User: The target is a cold-shock protein from Holdemania: MIKGTVKFFEDKKGYGFIAGDNGVDYFFHWSDLQMEGFKKAEKDQRVTFEVIQGDRGEKAGSVCLEA

The starting antibody Fv, with chains H: and L: each numbered sequentially, is: VH: QVQLVQSGAEVKKPGSSVKVSCKASGGSIKDDAISWVRQAPGQGLEWMGWILLKYDVKNYAQKFQGRVIITADESSNTAYMELNSLKSEDTAVYYCAKGPEDDDDDDGFSFSFSFQIWGQGTMVTVSS VL: DIVLTQTPLSLPVSLGDQASISCRSSQSVVDSDGDTYLHWYLQKPGQSPKLLIYKVSNRASGVPDRFSGSGSGTDFTLKISRVEAEDLGVYFCSQVSVTMRLTFGAGTKLELK

This is the structural model for those sequences.
């Protein structure tokens, strides 16, 4: 589990990037958001997430807003 | 017409760092991703990373994560690539590149990464 | 990372020949939006790469119609209907992943016999 901050989220395309507290930026898609209702994110929201490794590159998964 | 002009050739010792500049003219670098691609002598092209200055987003190839720092400065309209802990294997021509100006503005921003515009290249030689 | 395998690595030709260059990806490069971000470049000696084909089959501005691209899924092809001297050089394919990361093929050198 890594903590980070949302840098932006593109509402029309449903993707964005998170600045990890480790100094690395990670791609995420709206489907990676763990929340009730309509899935979206906003700049500066604090999150926790997992780094997912794959043949298509690293991304953020299981993205949860911090309380 | 946008042009990318890079800093001059450099000769470096192993263990040192290099910082290559890429100045845009004819357009702002703020809204477009600027990518860095290198080519060792006689070898193919290798993507290193990109920056989108508008959101201060950087994306690095895994091989270079931790050694490369890509930055940009809006006021000078210049992107930079810094590569640390140089080894002889880092001897290469380093290019900056970007996509076409008009192709990315349909209904949100997009990352085409079809590199229409390239800098002239910067030779970095790492030798003892 | 997605690996792009180009074949052949060297393609000797006579001027006027047809030429065909293959780029095969280790997994599908079709994006979730249905677009395929597979591009082709030509690099002549001492020059920066030049974009030829973007998104599989679209010719870049100023590229002659003797160049064509095709393919889907994991298999992509660049064809030159009649090789001219100015077409000699190294051809690279590239891809952009859904996480906006890039890889290049190793290149195919188009050269005279």

Every structure and effect on binding here is a model's prediction, presumably a reasonable guess, but not a measurement.

What does H:F111V + L:T99K do?

Model: Predicted affinity falls sharply. In the starting design, L:T99 in CDR-L3 rests against target F27 and hydrogen bonds to the backbone of R56 (unprefixed residues are always the target's). H:F111 in CDR-H3 only grazes Y15. The variant cannot be placed reliably on the target. A long, charged lysine may not fit where threonine sits, but either change could be responsible.

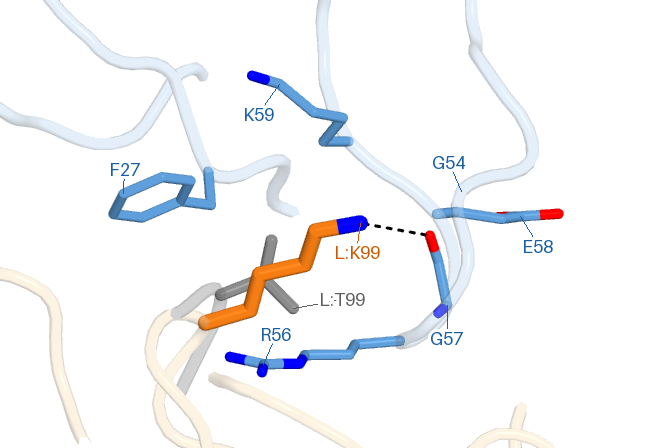
L:T99K near target F27 and R56, with the old side chain gray, the new one orange and target residues blue. Dashes in these pictures mark polar contacts in a single prediction; the description keeps to bonds found in a majority of the models.

User: How about H:D56Y + H:N59H, both in CDR-H2?

Model: This scores far below the parent sequence, which is still the starting design. H:D56 makes a salt bridge and a backbone hydrogen bond with K7, while H:N59 brushes F17. The variant has no dependable binding geometry to inspect. Tyrosine removes the charge and adds a large ring that may be hard to accommodate beside K7, though the histidine could also contribute.

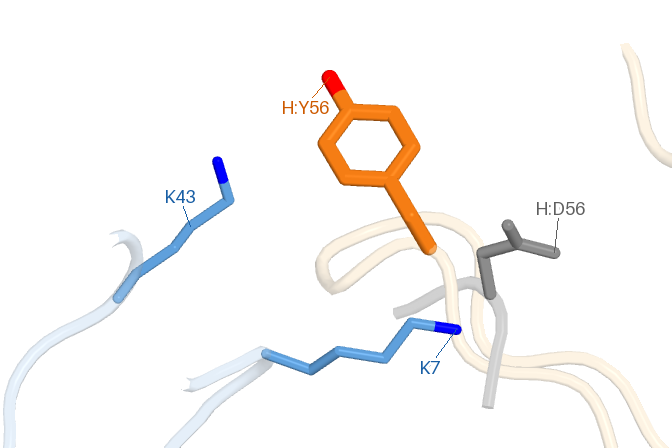
H:D56Y with target K7 and K43.

User: What happens with L:S32E?

Model: Predicted affinity rises, and this variant becomes the parent sequence. The CDR-L1 serine has no consistent partner, whereas the longer glutamate reaches target H29, lying against it and forming a hydrogen bond. In the same loop, L:D35 gains a salt bridge with K13, although H:F109 loses its packing against E10 and Y15. The new polar contacts seem to outweigh that loss.

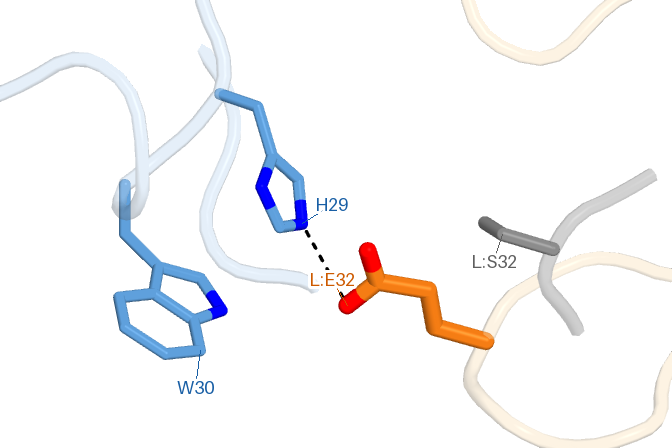
L:S32E with target H29 and W30.

User: And L:R101P?

Model: That brings a large predicted loss. The CDR-L3 arginine lies against G57, and with proline no convincing complex emerges. Proline restricts the backbone and removes its amide hydrogen, so it may distort the loop that also carries L:T99 and L:M100, both of which sit on the target's aromatic residues.

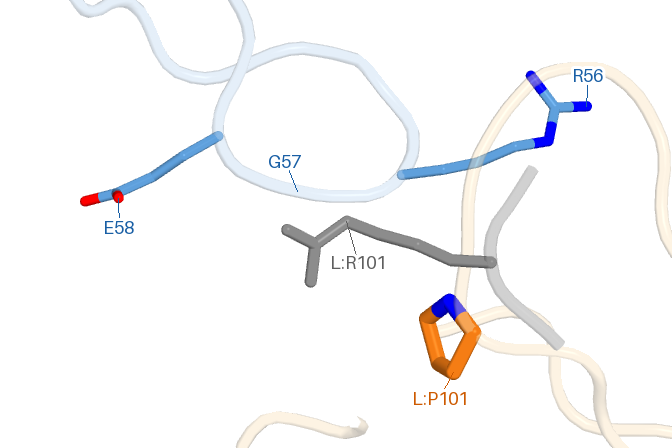
L:R101P beside target R56, G57 and E58.

User: What does H:F111D do?

Model: Predicted affinity is essentially unchanged, so the parent sequence stays. There, the phenylalanine lies against F8 and Y15. Aspartate gives up that packing for a salt bridge with K13, but L:D33 and L:D35 lose their own bridges to that lysine, and L:M100 comes away from F27. The new charge pair appears to replace existing ones instead of adding to them.

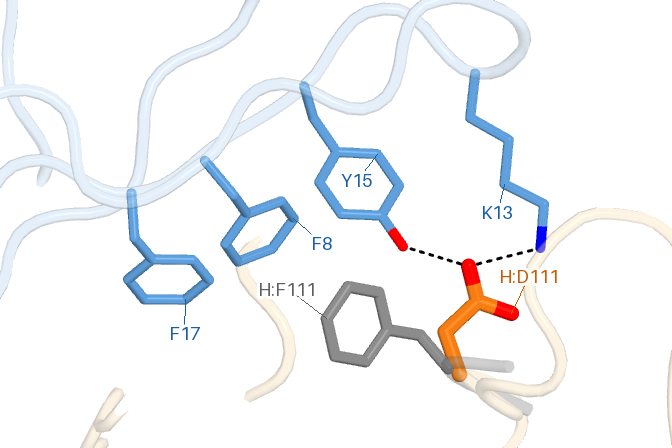
H:F111D with target F8, K13, Y15 and F17.

User: What about its neighbor in CDR-H3, with H:S110P?

Model: It is computed to be strongly unfavorable. The serine makes no lasting contact with the target, and the variant's placement is uncertain, so direct contacts do not explain the result. The loop may need a backbone shape that proline cannot adopt.

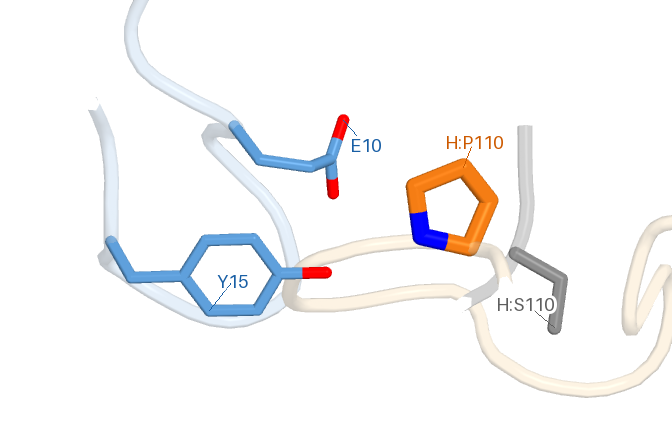
H:S110P, with the variant laid onto the pose of the parent sequence, near target E10 and Y15.

User: How does L:S28G + L:R101K fare?

Model: It gives a predicted gain, and both changes join L:S32E in the parent sequence. L:S28 in CDR-L1 only skims R56, while the glycine makes a backbone hydrogen bond to it. L:S97 also gains a hydrogen bond to the backbone of R56, though the salt bridge between L:D35 and K13 goes. L:K101 keeps the arginine's positive charge and its contact with G57. Glycine's flexibility may let the light chain settle around R56, but the effects of the two changes cannot be separated.

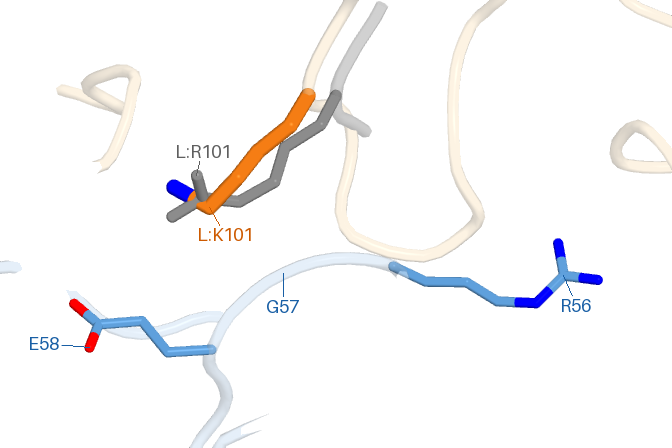
L:R101K with target R56, G57 and E58.

User: What is the effect of H:Y55R + H:D106R?

Model: Predicted affinity falls. H:Y55 in CDR-H2 rests on F8, and arginine keeps that contact while adding a salt bridge with E10. In CDR-H3, the other change trades a glancing contact with K12 for one with K13. Arginine may be a poorer partner for the F8 ring, or a positive charge may be unwelcome near those lysines. Either way, the added salt bridge is not enough.

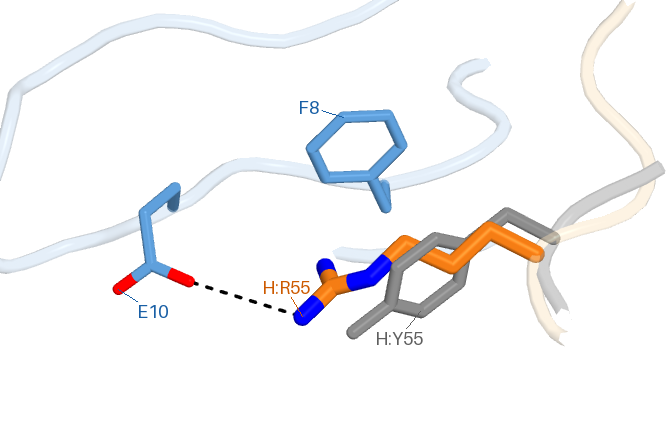
H:Y55R with target F8 and E10.

User: And H:Y55E + H:D107E?

Model: The variant scores far below the parent sequence. H:E55 still touches F8. H:D107 in CDR-H3 is at the edge of contact with E10 and K13, and its replacement grazes only E10. Such small differences do not explain so large a drop. Possibly a carboxylate is costly against the nonpolar F8 ring, or the longer acid in CDR-H3 is repelled by E10.

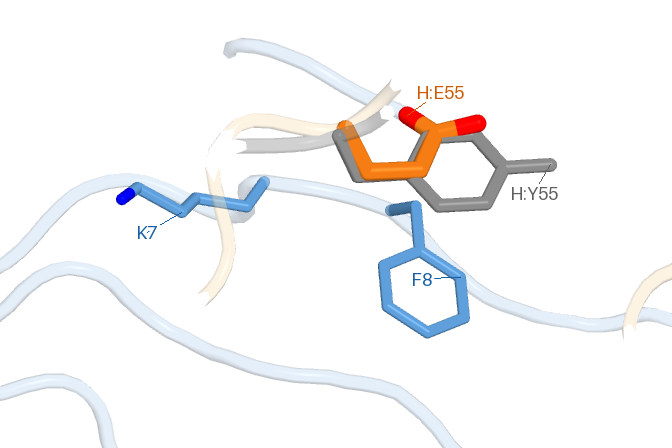
H:Y55E with target K7 and F8.

User: What comes of H:K58T + L:Q27W?

Model: The pair is computed to be unfavorable. H:K58 in CDR-H2 hydrogen bonds to D25 through its backbone, and threonine does the same. L:Q27 in CDR-L1 hydrogen bonds to D55 and R56, whereas tryptophan merely lies against them. The bond from L:G28 to R56 and the packing of L:S97 against R56 disappear too. Disruption of this polar network is the likelier cause, though the threonine may share the blame.

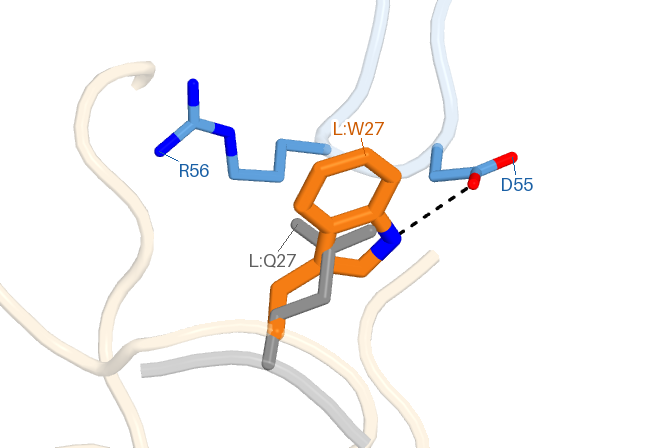
L:Q27W with target D55 and R56.

User: What does L:V98L do in CDR-L3?

Model: It brings a predicted loss. Valine and leucine both sit against R56, but with leucine the neighboring L:S97 no longer packs against that arginine. Leucine is longer and branches farther from the backbone, so it may disturb a close fit even though it is similarly hydrophobic.

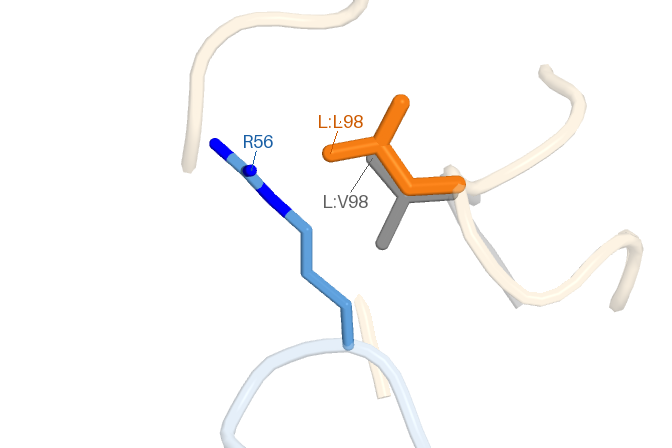
L:V98L with target R56.

User: How about H:Y55I + L:V98Y?

Model: Predicted affinity falls steeply. Isoleucine keeps the contact with F8, and L:Y98 reaches beyond R56 to F27 and K59. Elsewhere, H:Q62 gains a hydrogen bond to Q53 and L:K101 meets E58. The contacts increase, so they do not account for the result. Losing the ring at H:55 or adding bulk at L:98 could be costly, in line with the earlier variants at both positions.

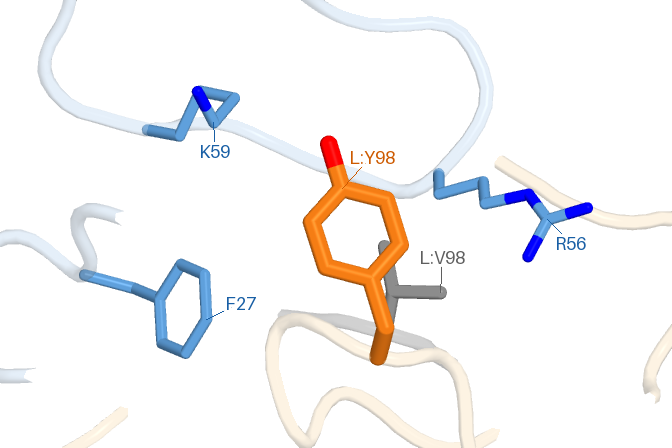
L:V98Y with target F27, R56 and K59.

User: What happens with H:N59V + L:K101W?

Model: This scores below the parent sequence. H:N59 lies against F17 in the parent sequence, and valine does likewise. Tryptophan extends the lysine's contact with G57 to E58, but L:V98 loses its packing against R56 and L:D33 its salt bridge with K13. The large ring may shift the light chain loops, and it removes a positive charge near the acidic E58. A cost from the valine cannot be excluded.

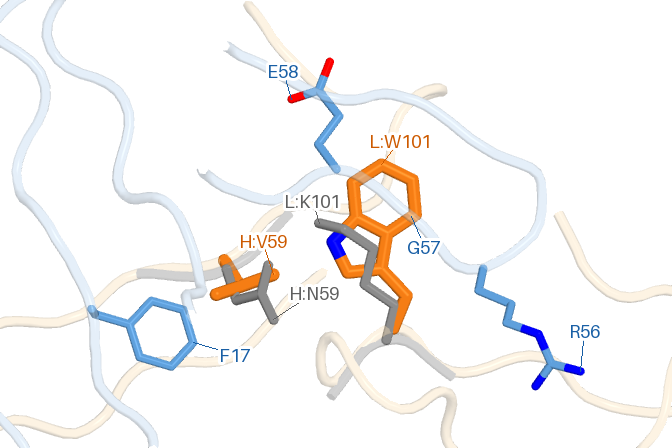
H:N59V + L:K101W with target F17, R56, G57 and E58.

User: And H:Y55W + H:F111Y?

Model: These changes are computed to be unfavorable. Tryptophan rests on F8 as tyrosine does. H:F111 only brushes Y15 in the current parent sequence, while H:Y111 packs against it and forms a hydrogen bond. Nothing in these contacts explains the drop. The larger ring may suit F8 less well, or the new hydroxyl may pay more for leaving water than its bond returns.

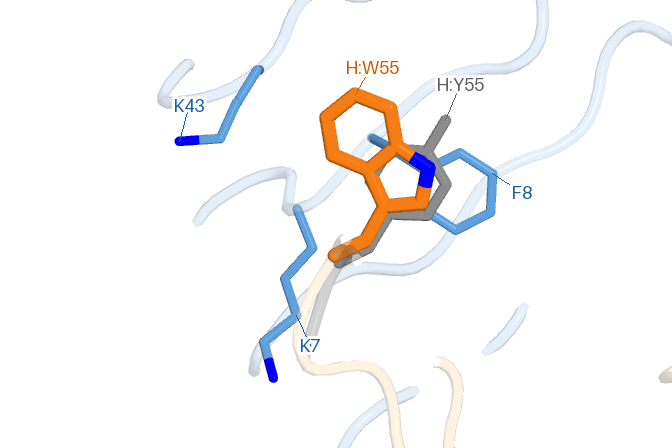
H:Y55W with target K7, F8 and K43.

User: What does H:D56S + H:K58R do?

Model: It scores about level with the parent sequence and is not carried forward. Serine loses the salt bridge with K7, and arginine brings a like charge close to that lysine, yet the backbone hydrogen bonds to K7 and D25 both survive. This suggests that the backbone matters more than the charges along this part of CDR-H2. It also makes the lost salt bridge alone an unlikely explanation for H:D56Y + H:N59H.

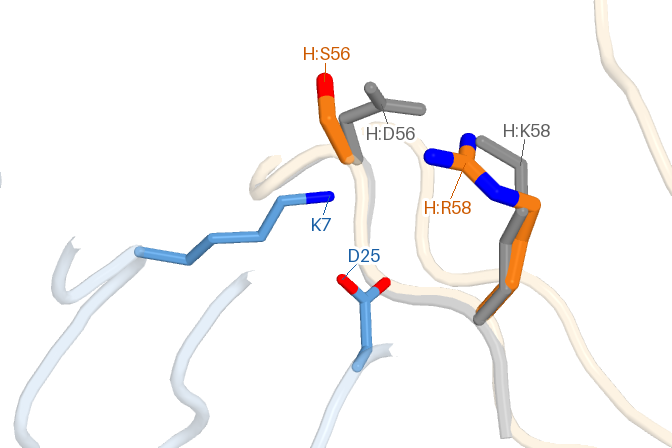
H:D56S + H:K58R with target K7 and D25.

User: How does H:F109L + L:S97T fare?

Model: Predicted affinity rises, making this the new parent sequence. H:F109 has only a marginal contact with Y15, whereas leucine lies against E10 and makes backbone hydrogen bonds to E10 and Y15. H:D107 gains a backbone hydrogen bond to K13 as well. In CDR-L3, threonine keeps the serine's packing against R56 and its bond to the R56 backbone, and L:K101 gains a salt bridge with E58. The smaller leucine may let the CDR-H3 backbone approach the target, while threonine may steady its own loop. Neither is tested alone, so the gain belongs to the pair.

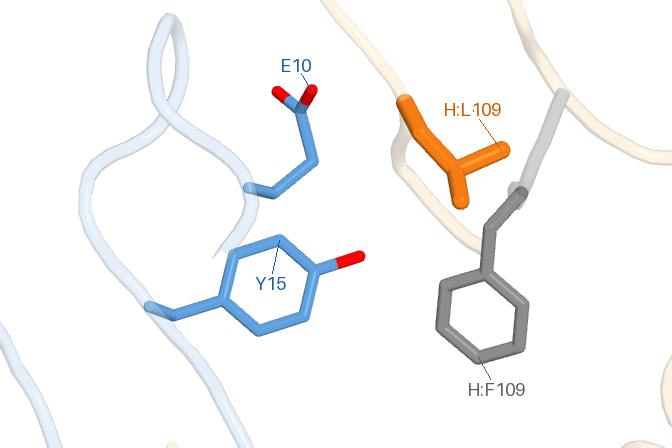
H:F109L, with the old binder laid onto the new pose, beside target E10 and Y15.

User: What about H:K58N + H:F111L?

Model: The result is a predicted loss. Asparagine preserves the backbone hydrogen bond to D25, H:L111 meets Y15 more fully than the phenylalanine does, and H:N59 gains contact with F17. However, H:L109 loses its packing and backbone bond with E10, H:D107 loses its bond to K13, and H:D106 comes close to the like charge of E10. A rearranged CDR-H3 seems to be the cost, although it cannot be assigned to either change alone.

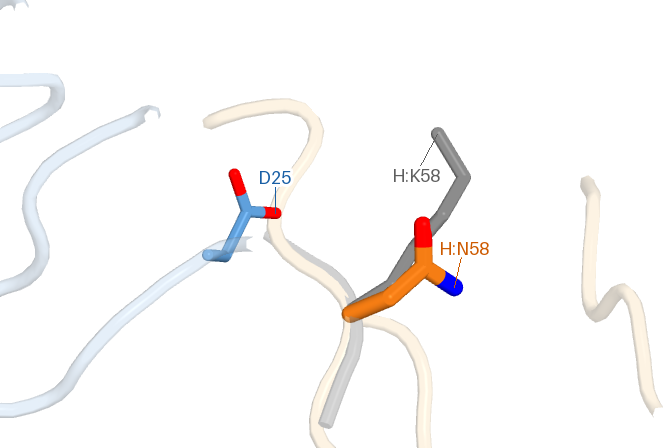
H:K58N with target D25.

User: Which design is best overall?

Model: It carries H:F109L + L:S28G + L:S32E + L:S97T + L:R101K. It scores far above the starting design, and its interface is predicted with moderate confidence. Its sequence is: VH: QVQLVQSGAEVKKPGSSVKVSCKASGGSIKDDAISWVRQAPGQGLEWMGWILLKYDVKNYAQKFQGRVIITADESSNTAYMELNSLKSEDTAVYYCAKGPEDDDDDDGLSFSFSFQIWGQGTMVTVSS VL: DIVLTQTPLSLPVSLGDQASISCRSSQGVVDEDGDTYLHWYLQKPGQSPKLLIYKVSNRASGVPDRFSGSGSGTDFTLKISRVEAEDLGVYFCSQVTVTMKLTFGAGTKLELK

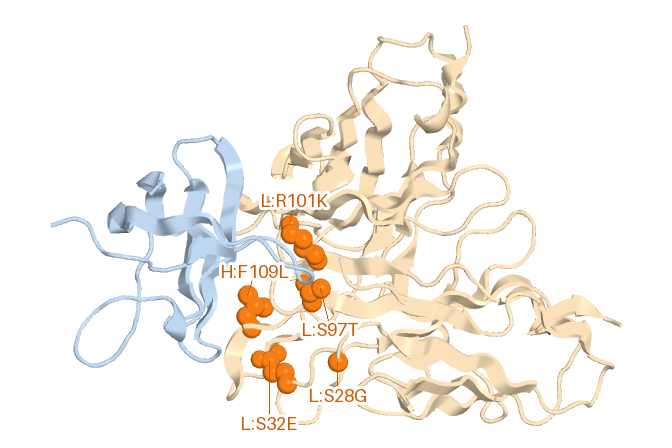
The whole final complex, with the target pale blue, the binder pale orange and side chains that differ from the start as orange spheres.

User: What does this target want from a binder?

Model: The predictions favor covering the aromatic residues on its strands with mostly nonpolar side chains: H:Y55 and H:V57 on F8, H:W50 and H:V57 on F17, L:M100 on Y15 and F17, and L:T99 on F27. Tyrosine looks preferable at H:55, since every variant replacing it scores lower, though each carries a second change.

Around that patch, they favor backbone hydrogen bonds. H:D56 and H:K58 hold K7 and D25, with some tolerance for other side chains. H:D105, H:D107 and H:L109 hold K12, K13, E10 and Y15, an arrangement that goes with leucine at H:109 and phenylalanine at H:111.

The target loop from D55 to E58 appears to want a close, largely polar fit from L:D1, L:I2 and the light chain CDRs. The favored set is glutamine at L:27, glycine at L:28, threonine at L:97 and L:99, a compact valine at L:98 and lysine at L:101. Glutamate at L:32 gives a predicted gain on its own, although its bond to target H29 is not among the final design's contacts.

The predictions argue against proline at H:110 or L:101, against bulkier side chains around R56, and against adding a salt bridge or more packing at the expense of contacts already in place.